Side-chain substitutions in a nanobody designed against a putative bacterial endonuclease

The target was a putative endonuclease from bacteria: MEDLYFVYIIYSPKINQFYIGSTNDLEARLRHHNSGATPSTKKGAPEWTIRYIEDFQTKSDALKREIQIKRKKSRKYIDFLISSAG

The starting binder was a nanobody (VHH), numbered sequentially along its chain: EVQVVESGGGLVQPGGSLRLSCAASGFTFPDSISLLAWYRQAPGNQHERVAIIFGEGVISVPDSVKGRFTISRDNAKNTGYLQMNSLKSEDTAVYYCARSDRDPDTDKKYYYWGQGTQVTVSS

This is the structural model for those sequences.
């Protein structure tokens, strides 16, 4: 049985912000963000929802893509990814 | 024992349609039904994502099949579906279904894959 790894983009209307991360367990990660236990996303809790996912078969590939998206520093690019999902 | 079984593959002409089914048995944990995914593999290629649905409607579909393939599920039947329309020769592959399940005692997420169903698009 193979694991799956994901890059995800979450959005909180509470603070009108996106957050980008990666995980092998989307449900648990979203719960953790919405519990307020992650300092970087605490201000948006508990209103975080997943808006975009990208899957990978390796942790390394997911991490590379996460870094790539973060380095764009572009809300336009995030909007593009979300609108192109399907 | 957890089992995931794909069905509905076969030989079809270009432009045709097929509906694949993904039946799961031997489990149902509420968290495990939140992910349903279809992947495909043609000879000599790596696995390619065809469609993922997470939760109530977070769907990811690559551009190569967007507008032609639709993923859905029936949680009451513990069954997922992939509707494939306007099939092309490049869609020829073995299609695999993946489901997730979470052990409530350990809170660990497991992924289960079926054995695959062959789809052949040929005139």
């Amino acid at each position: 049985m193979e694991d799956l790894y994901f890059v995800y983009i979450i959005y909180s209307p509470k603070i009108n912000q996106f957050y980008i991360g990666s995980t092998n367990d989307l449900e648990a990660r979203l719960r953790h963000h919405n519990s307020g236990a992650t300092p970087s996303t605490k201000k948006g809790a508990p209103e975080w929802t997943i808006r975009y996912i990208e899957d990978f078969q390796t942790k390394s590939d997911a991490l590379k893509r996460e870094i790539q998206i973060k380095r764009k520093k572009s809300r336009k690019y995030i909007d593009f990814l979300i609108s192109s999902a399907g | 024992e957890v089992q995931v079984v794909e069905s509905g593959g076969g030989l079809v002409q270009p432009g045709g349609s097929l509906r694949l089914s993904c039946a799961a048995s031997g489990f149902t944990f509420p968290d495990s039904i939140s992910l349903l995914a279809w992947y495909r593999q043609a000879p000599g290629n790596q696995h390619e994502r065809v469609a993922i649905i997470f939760g109530e409607g977070v769907i990811s579909v690559p551009d190569s099949v967007k507008g032609r393939f639709t993923i859905s599920r029936d949680n009451a039947k513990n069954t997922g579906y992939l509707q494939m329309n306007s099939l092309k020769s490049e869609d020829t592959a073995v299609y695999y279904c993946a489901r997730s399940d979470r052990d409530p005692d350990t809170d660990k997420k497991y992924y289960y894959w079926g054995q695959g169903t062959q789809v052949t698009v040929s005139s």

The site combined a largely hydrophobic patch, formed by target Leu4, Phe6, Leu26, Ile50 and Ile53, with the charged target residues Asp25, Glu27, Arg31 and Asp55. The nanobody met it with its three variable loops (CDRs) and part of its framework. All structures were modelled, so each outcome is a prediction rather than a measurement. Each variant was compared with the reference, meaning the best design up to that point. Residues belong to the binder unless assigned to the target.

Variant 1. Our model suggested that phenylalanine 54 to glutamine with serine 60 to phenylalanine, both in CDR2, hindered recognition of the target. Phe54 had rested against target Leu26, Glu27 and Ile50, while Ser60 had only grazed target Ile53. Losing the hydrophobic ring at 54 was a plausible cause, but the variant could not be placed reliably, so its contacts were unknown. The start remained the reference.

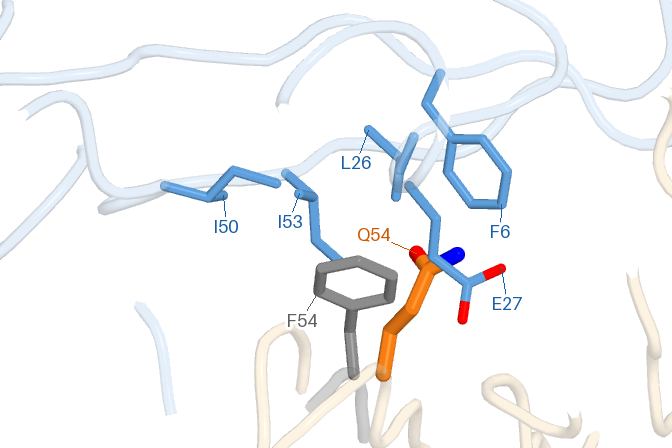
Phenylalanine 54 to glutamine, overlaid on the earlier pose near target Leu26, Glu27 and Ile50, with the old side chain gray, the new one orange and target residues blue. Each close-up shows one of several predicted models, with close polar atoms joined by dashes; some don't hold up in repeat predictions, and the text doesn't count them.

Variant 2. Phenylalanine 29 to glutamine in CDR1 with lysine 109 to leucine in CDR3 was a predicted improvement. Neither residue at 29 held a lasting contact. Leu109 still lay against target Asp25 but gave up the lysine's salt bridge to target Glu27. Meanwhile, Asp31 no longer sat close to that glutamate, which may have relieved repulsion. Both substitutions were carried forward.

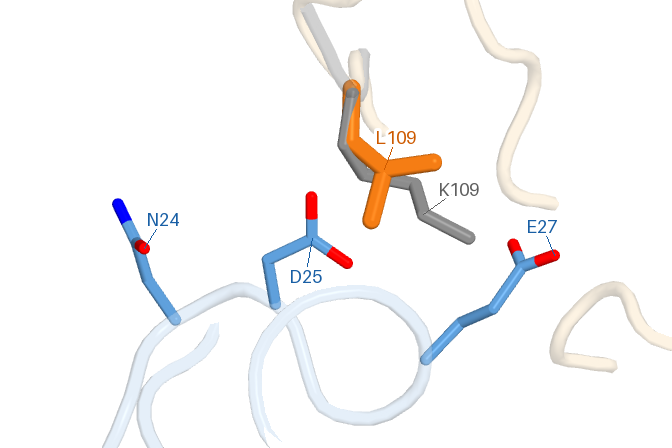
Lysine 109 to leucine beside target Asn24, Asp25 and Glu27.

Variant 3. The variant with isoleucine 59 to leucine in CDR2 and leucine 109 to arginine was a weaker predicted binder than the reference. Position 59 went from skimming the target's C-terminus to lying against target Ile50 and Ile53, and Arg109 formed salt bridges with target Asp25 and Glu27. However, Tyr39, Ile52 and Val58 each lost a packing contact. Charged groups must shed water to pair, so the bridges may not have repaid those losses. Neither substitution was kept.

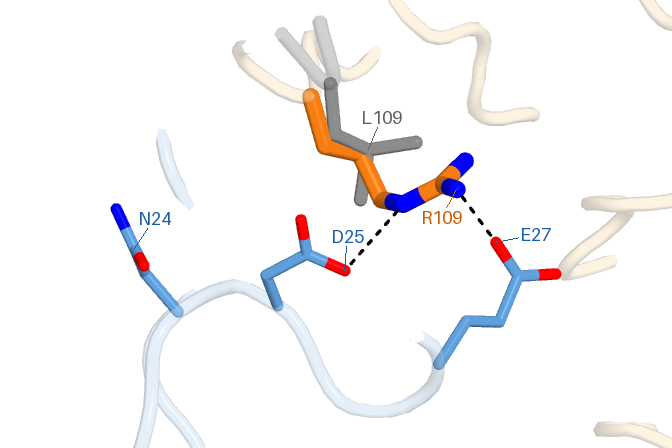
Leucine 109 to arginine beside target Asn24, Asp25 and Glu27.

Variant 4. With isoleucine 33 to histidine in CDR1 and serine 60 to phenylalanine in place, predicted binding was stronger than for the reference. Both old side chains had made only marginal contact. His33 now hydrogen-bonded to target Glu27, and Phe60 spread across target Ile50, Arg51, Tyr52, Ile53 and Gly86. A broad ring probably suited this strand surface, although the pair did not separate the two contributions. Both entered the reference, which still had Phe54.

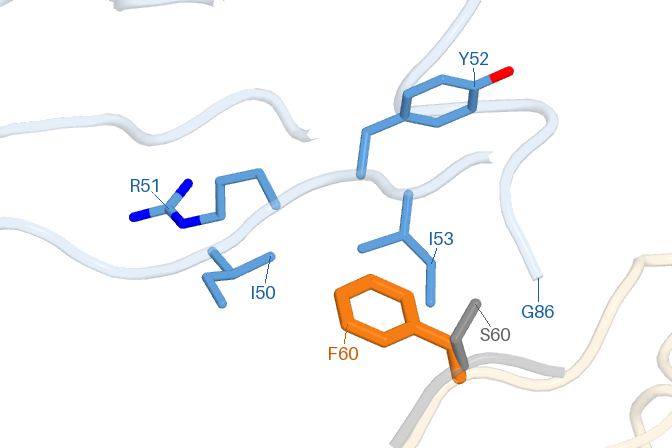
Serine 60 to phenylalanine near target Ile50 through Ile53 and Gly86, with the old binder overlaid on the new pose.

Variant 5. For valine 61 to glycine in CDR2 with tyrosine 111 to asparagine in CDR3, the computed verdict was destabilizing for binding. Position 61 stayed at the fringe of the site. Asn111 still touched target Leu4 but lacked the tyrosine's hydrogen bond to the backbone of target Asn24. The binder shifted, and Phe60 lost target Ile50, Arg51 and Tyr52. Either the missing bond or a more flexible loop could have been responsible, and the pair was dropped.

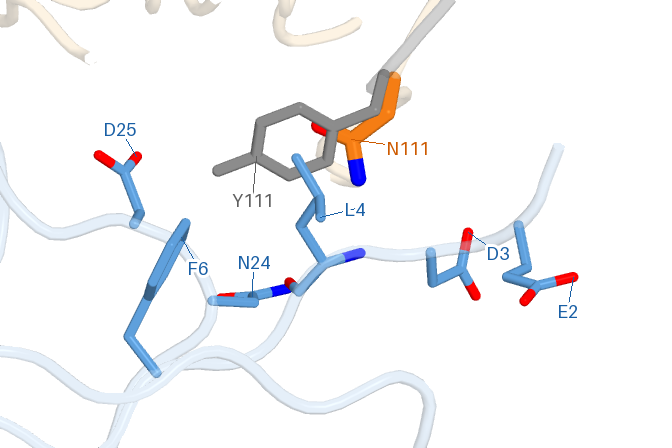
Tyrosine 111 to asparagine near target Leu4, Phe6 and Asn24.

Variant 6. Our model suggested that valine 61 to tyrosine with arginine 102 to threonine in CDR3 hindered recognition. Tyr61 gained a backbone-to-backbone hydrogen bond with target Gly86, but Thr102 offered nothing in place of the arginine's salt bridge to target Asp25. Target Glu27 also exchanged His33 for partners in CDR2. The lost bridge may have outweighed the gains, and the reference stood.

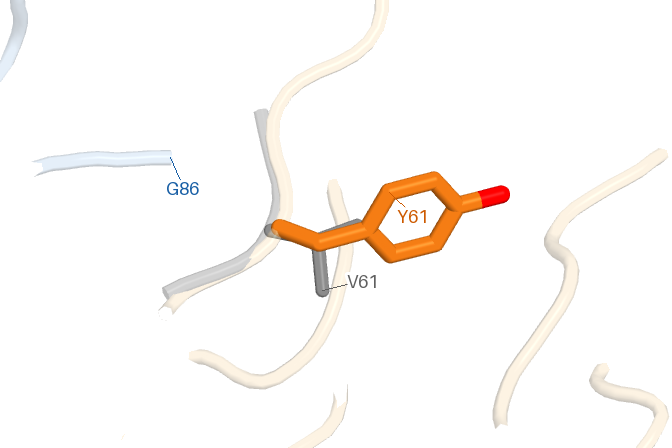
Valine 61 to tyrosine beside target Gly86.

Variant 7. Histidine 33 to tyrosine with isoleucine 52 to tryptophan in CDR2 was a large predicted setback. Tyr33 touched target Glu27 without the histidine's hydrogen bond. Trp52 kept target Phe6 and Ile53 and reached target Leu26, while Leu35 lost target Phe6. The bulky indole may have crowded the patch, but the contacts alone did not explain so large a drop. Both substitutions were discarded.

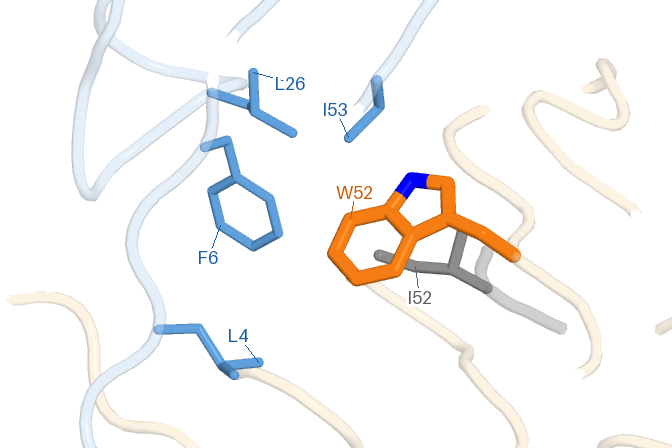
Isoleucine 52 to tryptophan among target Leu4, Phe6, Leu26 and Ile53.

Variant 8. The variant with phenylalanine 60 to methionine and arginine 102 to histidine was a weaker predicted binder than the reference. Met60 held target Tyr52 and Ile53 and added target Ala85, but lost target Ile50, Arg51 and Gly86. His102 replaced the salt bridge to target Asp25 with a hydrogen bond and packing. Reduced strand coverage and loss of charge were both plausible costs, and neither change was retained.

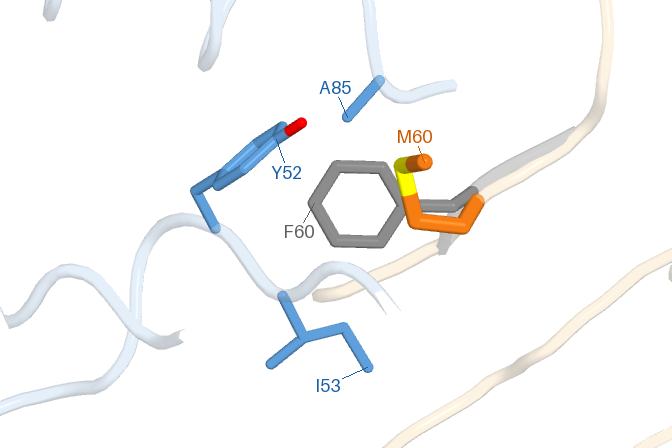
Phenylalanine 60 to methionine near target Tyr52, Ile53 and Ala85, with the old binder overlaid on the new pose.

Variant 9. With leucine 35 to asparagine in CDR1 and leucine 109 to asparagine in place, modelled binding was weaker. Asn35 only brushed target Phe6, where leucine had fitted against the ring. Asn109 kept target Asp25 and added hydrogen bonds with target Asn24, while His33 lost target Glu27. The new polar contacts apparently did not compensate, so both leucines stayed.

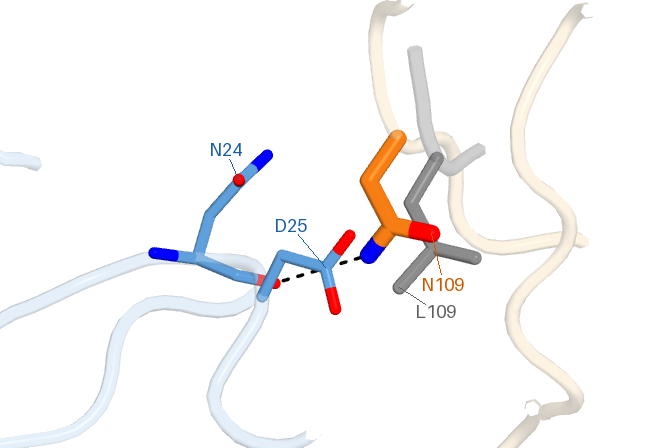
Leucine 109 to asparagine beside target Asn24 and Asp25.

Variant 10. For tyrosine 112 to phenylalanine in CDR3, the computed verdict was neutral. Tyr112 had leaned on target Met1, whereas Phe112 had no consistent partner, and Phe60 lost target Gly86. Chain ends are often mobile, which may explain why these contacts mattered little. The reference kept tyrosine.

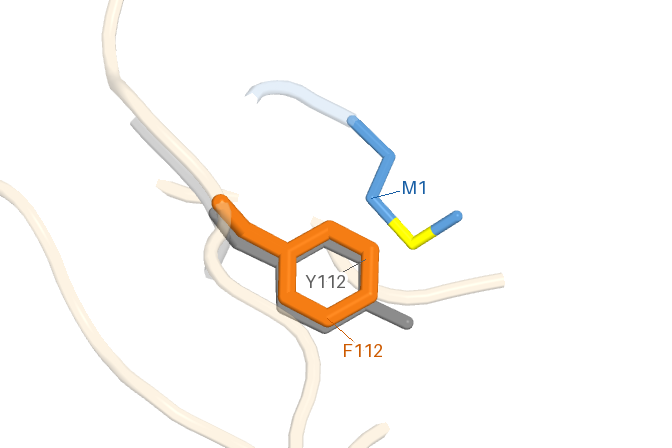
Tyrosine 112 to phenylalanine near target Met1.

Variant 11. Our model suggested that glutamate 56 to serine in CDR2 enhanced recognition. Glu56 had made no stable contact, but Ser56 hydrogen-bonded to target Glu27 through both backbone and side chain. A small neutral donor probably suited that carboxylate better than another acid. Phe54 gained target Glu27 and Ile53, and Arg49 bonded to the latter's backbone, although His33 lost target Glu27 and Leu35 lost target Phe6. Ser56 was carried forward.

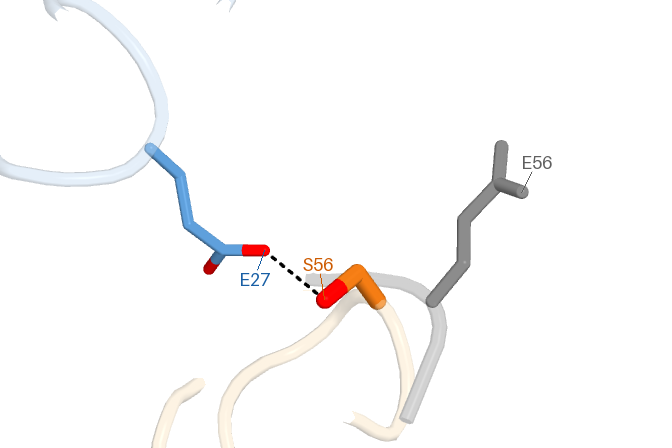
Glutamate 56 to serine beside target Glu27.

Variant 12. Glycine 55 to leucine in CDR2 with arginine 102 to isoleucine was a predicted setback. Leu55 preserved the backbone hydrogen bond to target Glu27, but Ile102 lost the bridge to target Asp25, and Arg49 lost its bond to target Ile53. As with threonine and histidine, the result suggested that arginine was useful at 102 despite the nearby positive charge of target Arg31. The reference was unchanged.

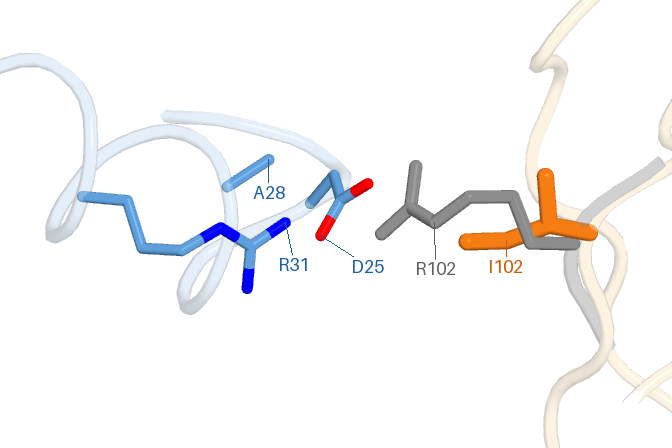
Arginine 102 to isoleucine near target Asp25, Ala28 and Arg31.

Variant 13. The variant with serine 56 to aspartate and phenylalanine 60 to threonine was a far weaker predicted binder than the reference. Asp56 kept the backbone bond to target Glu27 but replaced the hydroxyl's bond with a nearby negative charge. Thr60 lost the ring's whole footprint on target Ile50 through Ile53. Either change could have hurt, and neither was kept.

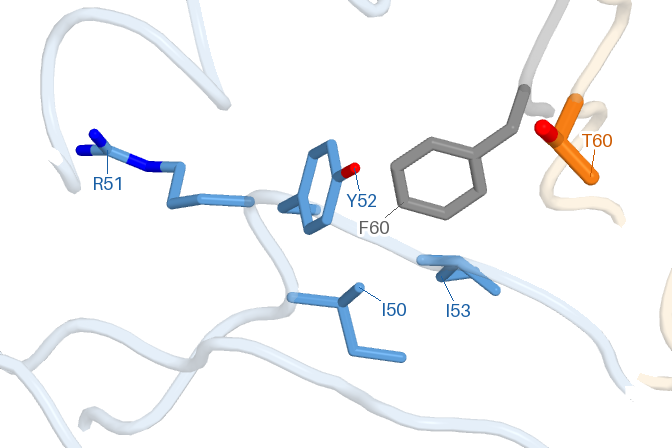
Phenylalanine 60 to threonine near target Ile50, Arg51, Tyr52 and Ile53.

Variant 14. With phenylalanine 60 to serine in place, predicted binding was far weaker than for the reference. Serine only grazed target Ile53, where the ring had covered target Ile50 through Ile53, and Asp63 lost target Ser84. This substitution isolated position 60 and supported the inference that covering the strand was a major contribution. Phe60 stayed.

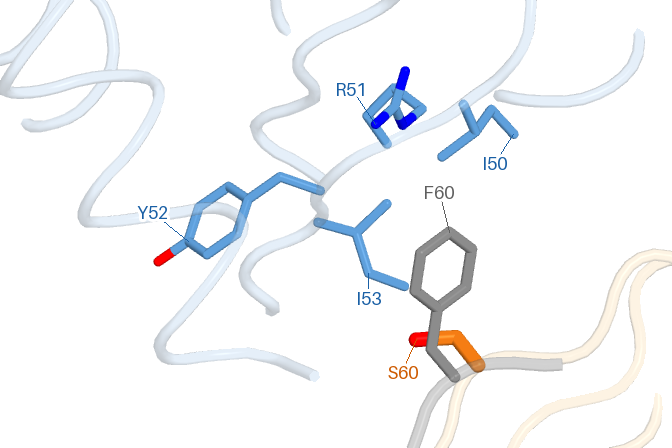
Phenylalanine 60 to serine near target Ile50, Arg51, Tyr52 and Ile53.

Variant 15. For glycine 55 to asparagine with tyrosine 112 to tryptophan, the computed verdict was neutral. Asn55 added packing and a side-chain hydrogen bond to the existing backbone bond with target Glu27. Trp112 scarcely reached the tyrosine's partner, target Met1, and Arg49 lost its bond to target Ile53. The effects may have been small or may have cancelled, and the reference stood.

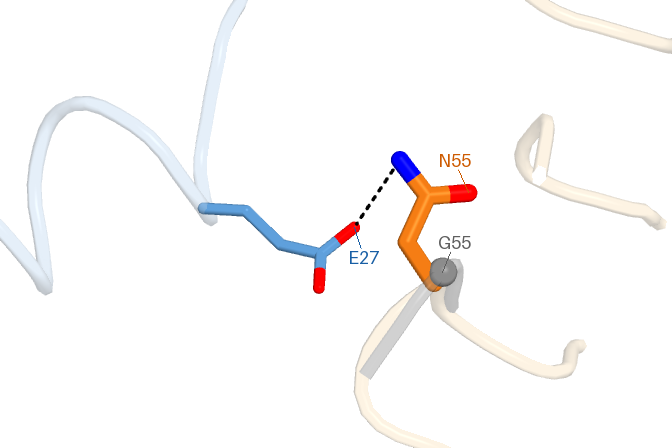
Glycine 55 to asparagine beside target Glu27.

Variant 16. Our model suggested that leucine 109 to valine hindered recognition. Valine kept target Asp25 and added target Asn24, and Leu35 regained target Phe6. Arg49 lost its bond to target Ile53, but that had also happened in neutral variant 15, so the contacts gave no clear explanation. Leu109 was retained.

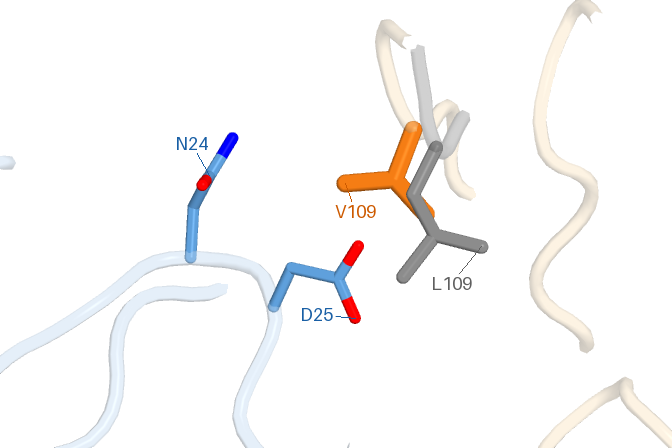
Leucine 109 to valine beside target Asn24 and Asp25.

The best design overall was variant 11, carrying Gln29, His33, Ser56, Phe60 and Leu109. Its interface was modelled with confidence, and it was predicted to bind far better than the start.

Its sequence was: EVQVVESGGGLVQPGGSLRLSCAASGFTQPDSHSLLAWYRQAPGNQHERVAIIFGSGVIFVPDSVKGRFTISRDNAKNTGYLQMNSLKSEDTAVYYCARSDRDPDTDKLYYYWGQGTQVTVSS

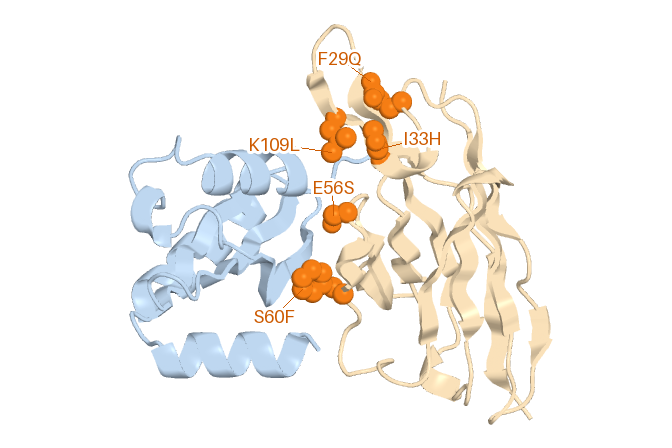
The final complex, with the target pale blue, the binder pale orange and side chains that differ from the start as orange spheres.

Against this target, the predictions most clearly favored phenylalanine at binder position 60, covering target Ile50 through Ile53, and a small neutral hydrogen-bond donor at 56, facing target Glu27. At 109 they preferred leucine to valine and, less directly, to charged or polar residues. Paired substitutions gave more tentative support to hydrophobic Leu35, Ile52 and Phe54 around target Phe6, to Arg102 opposite target Asp25, and to Tyr111 by target Leu4 and Asn24. Framework Tyr39 and Arg49 held target Asp55, and Trp113 lay on target Leu4, although none was varied. The predictions argued most strongly against a small polar residue at 60, and also cautioned against an acid at 56, extra bulk at 52 and loss of the positive charge at 102.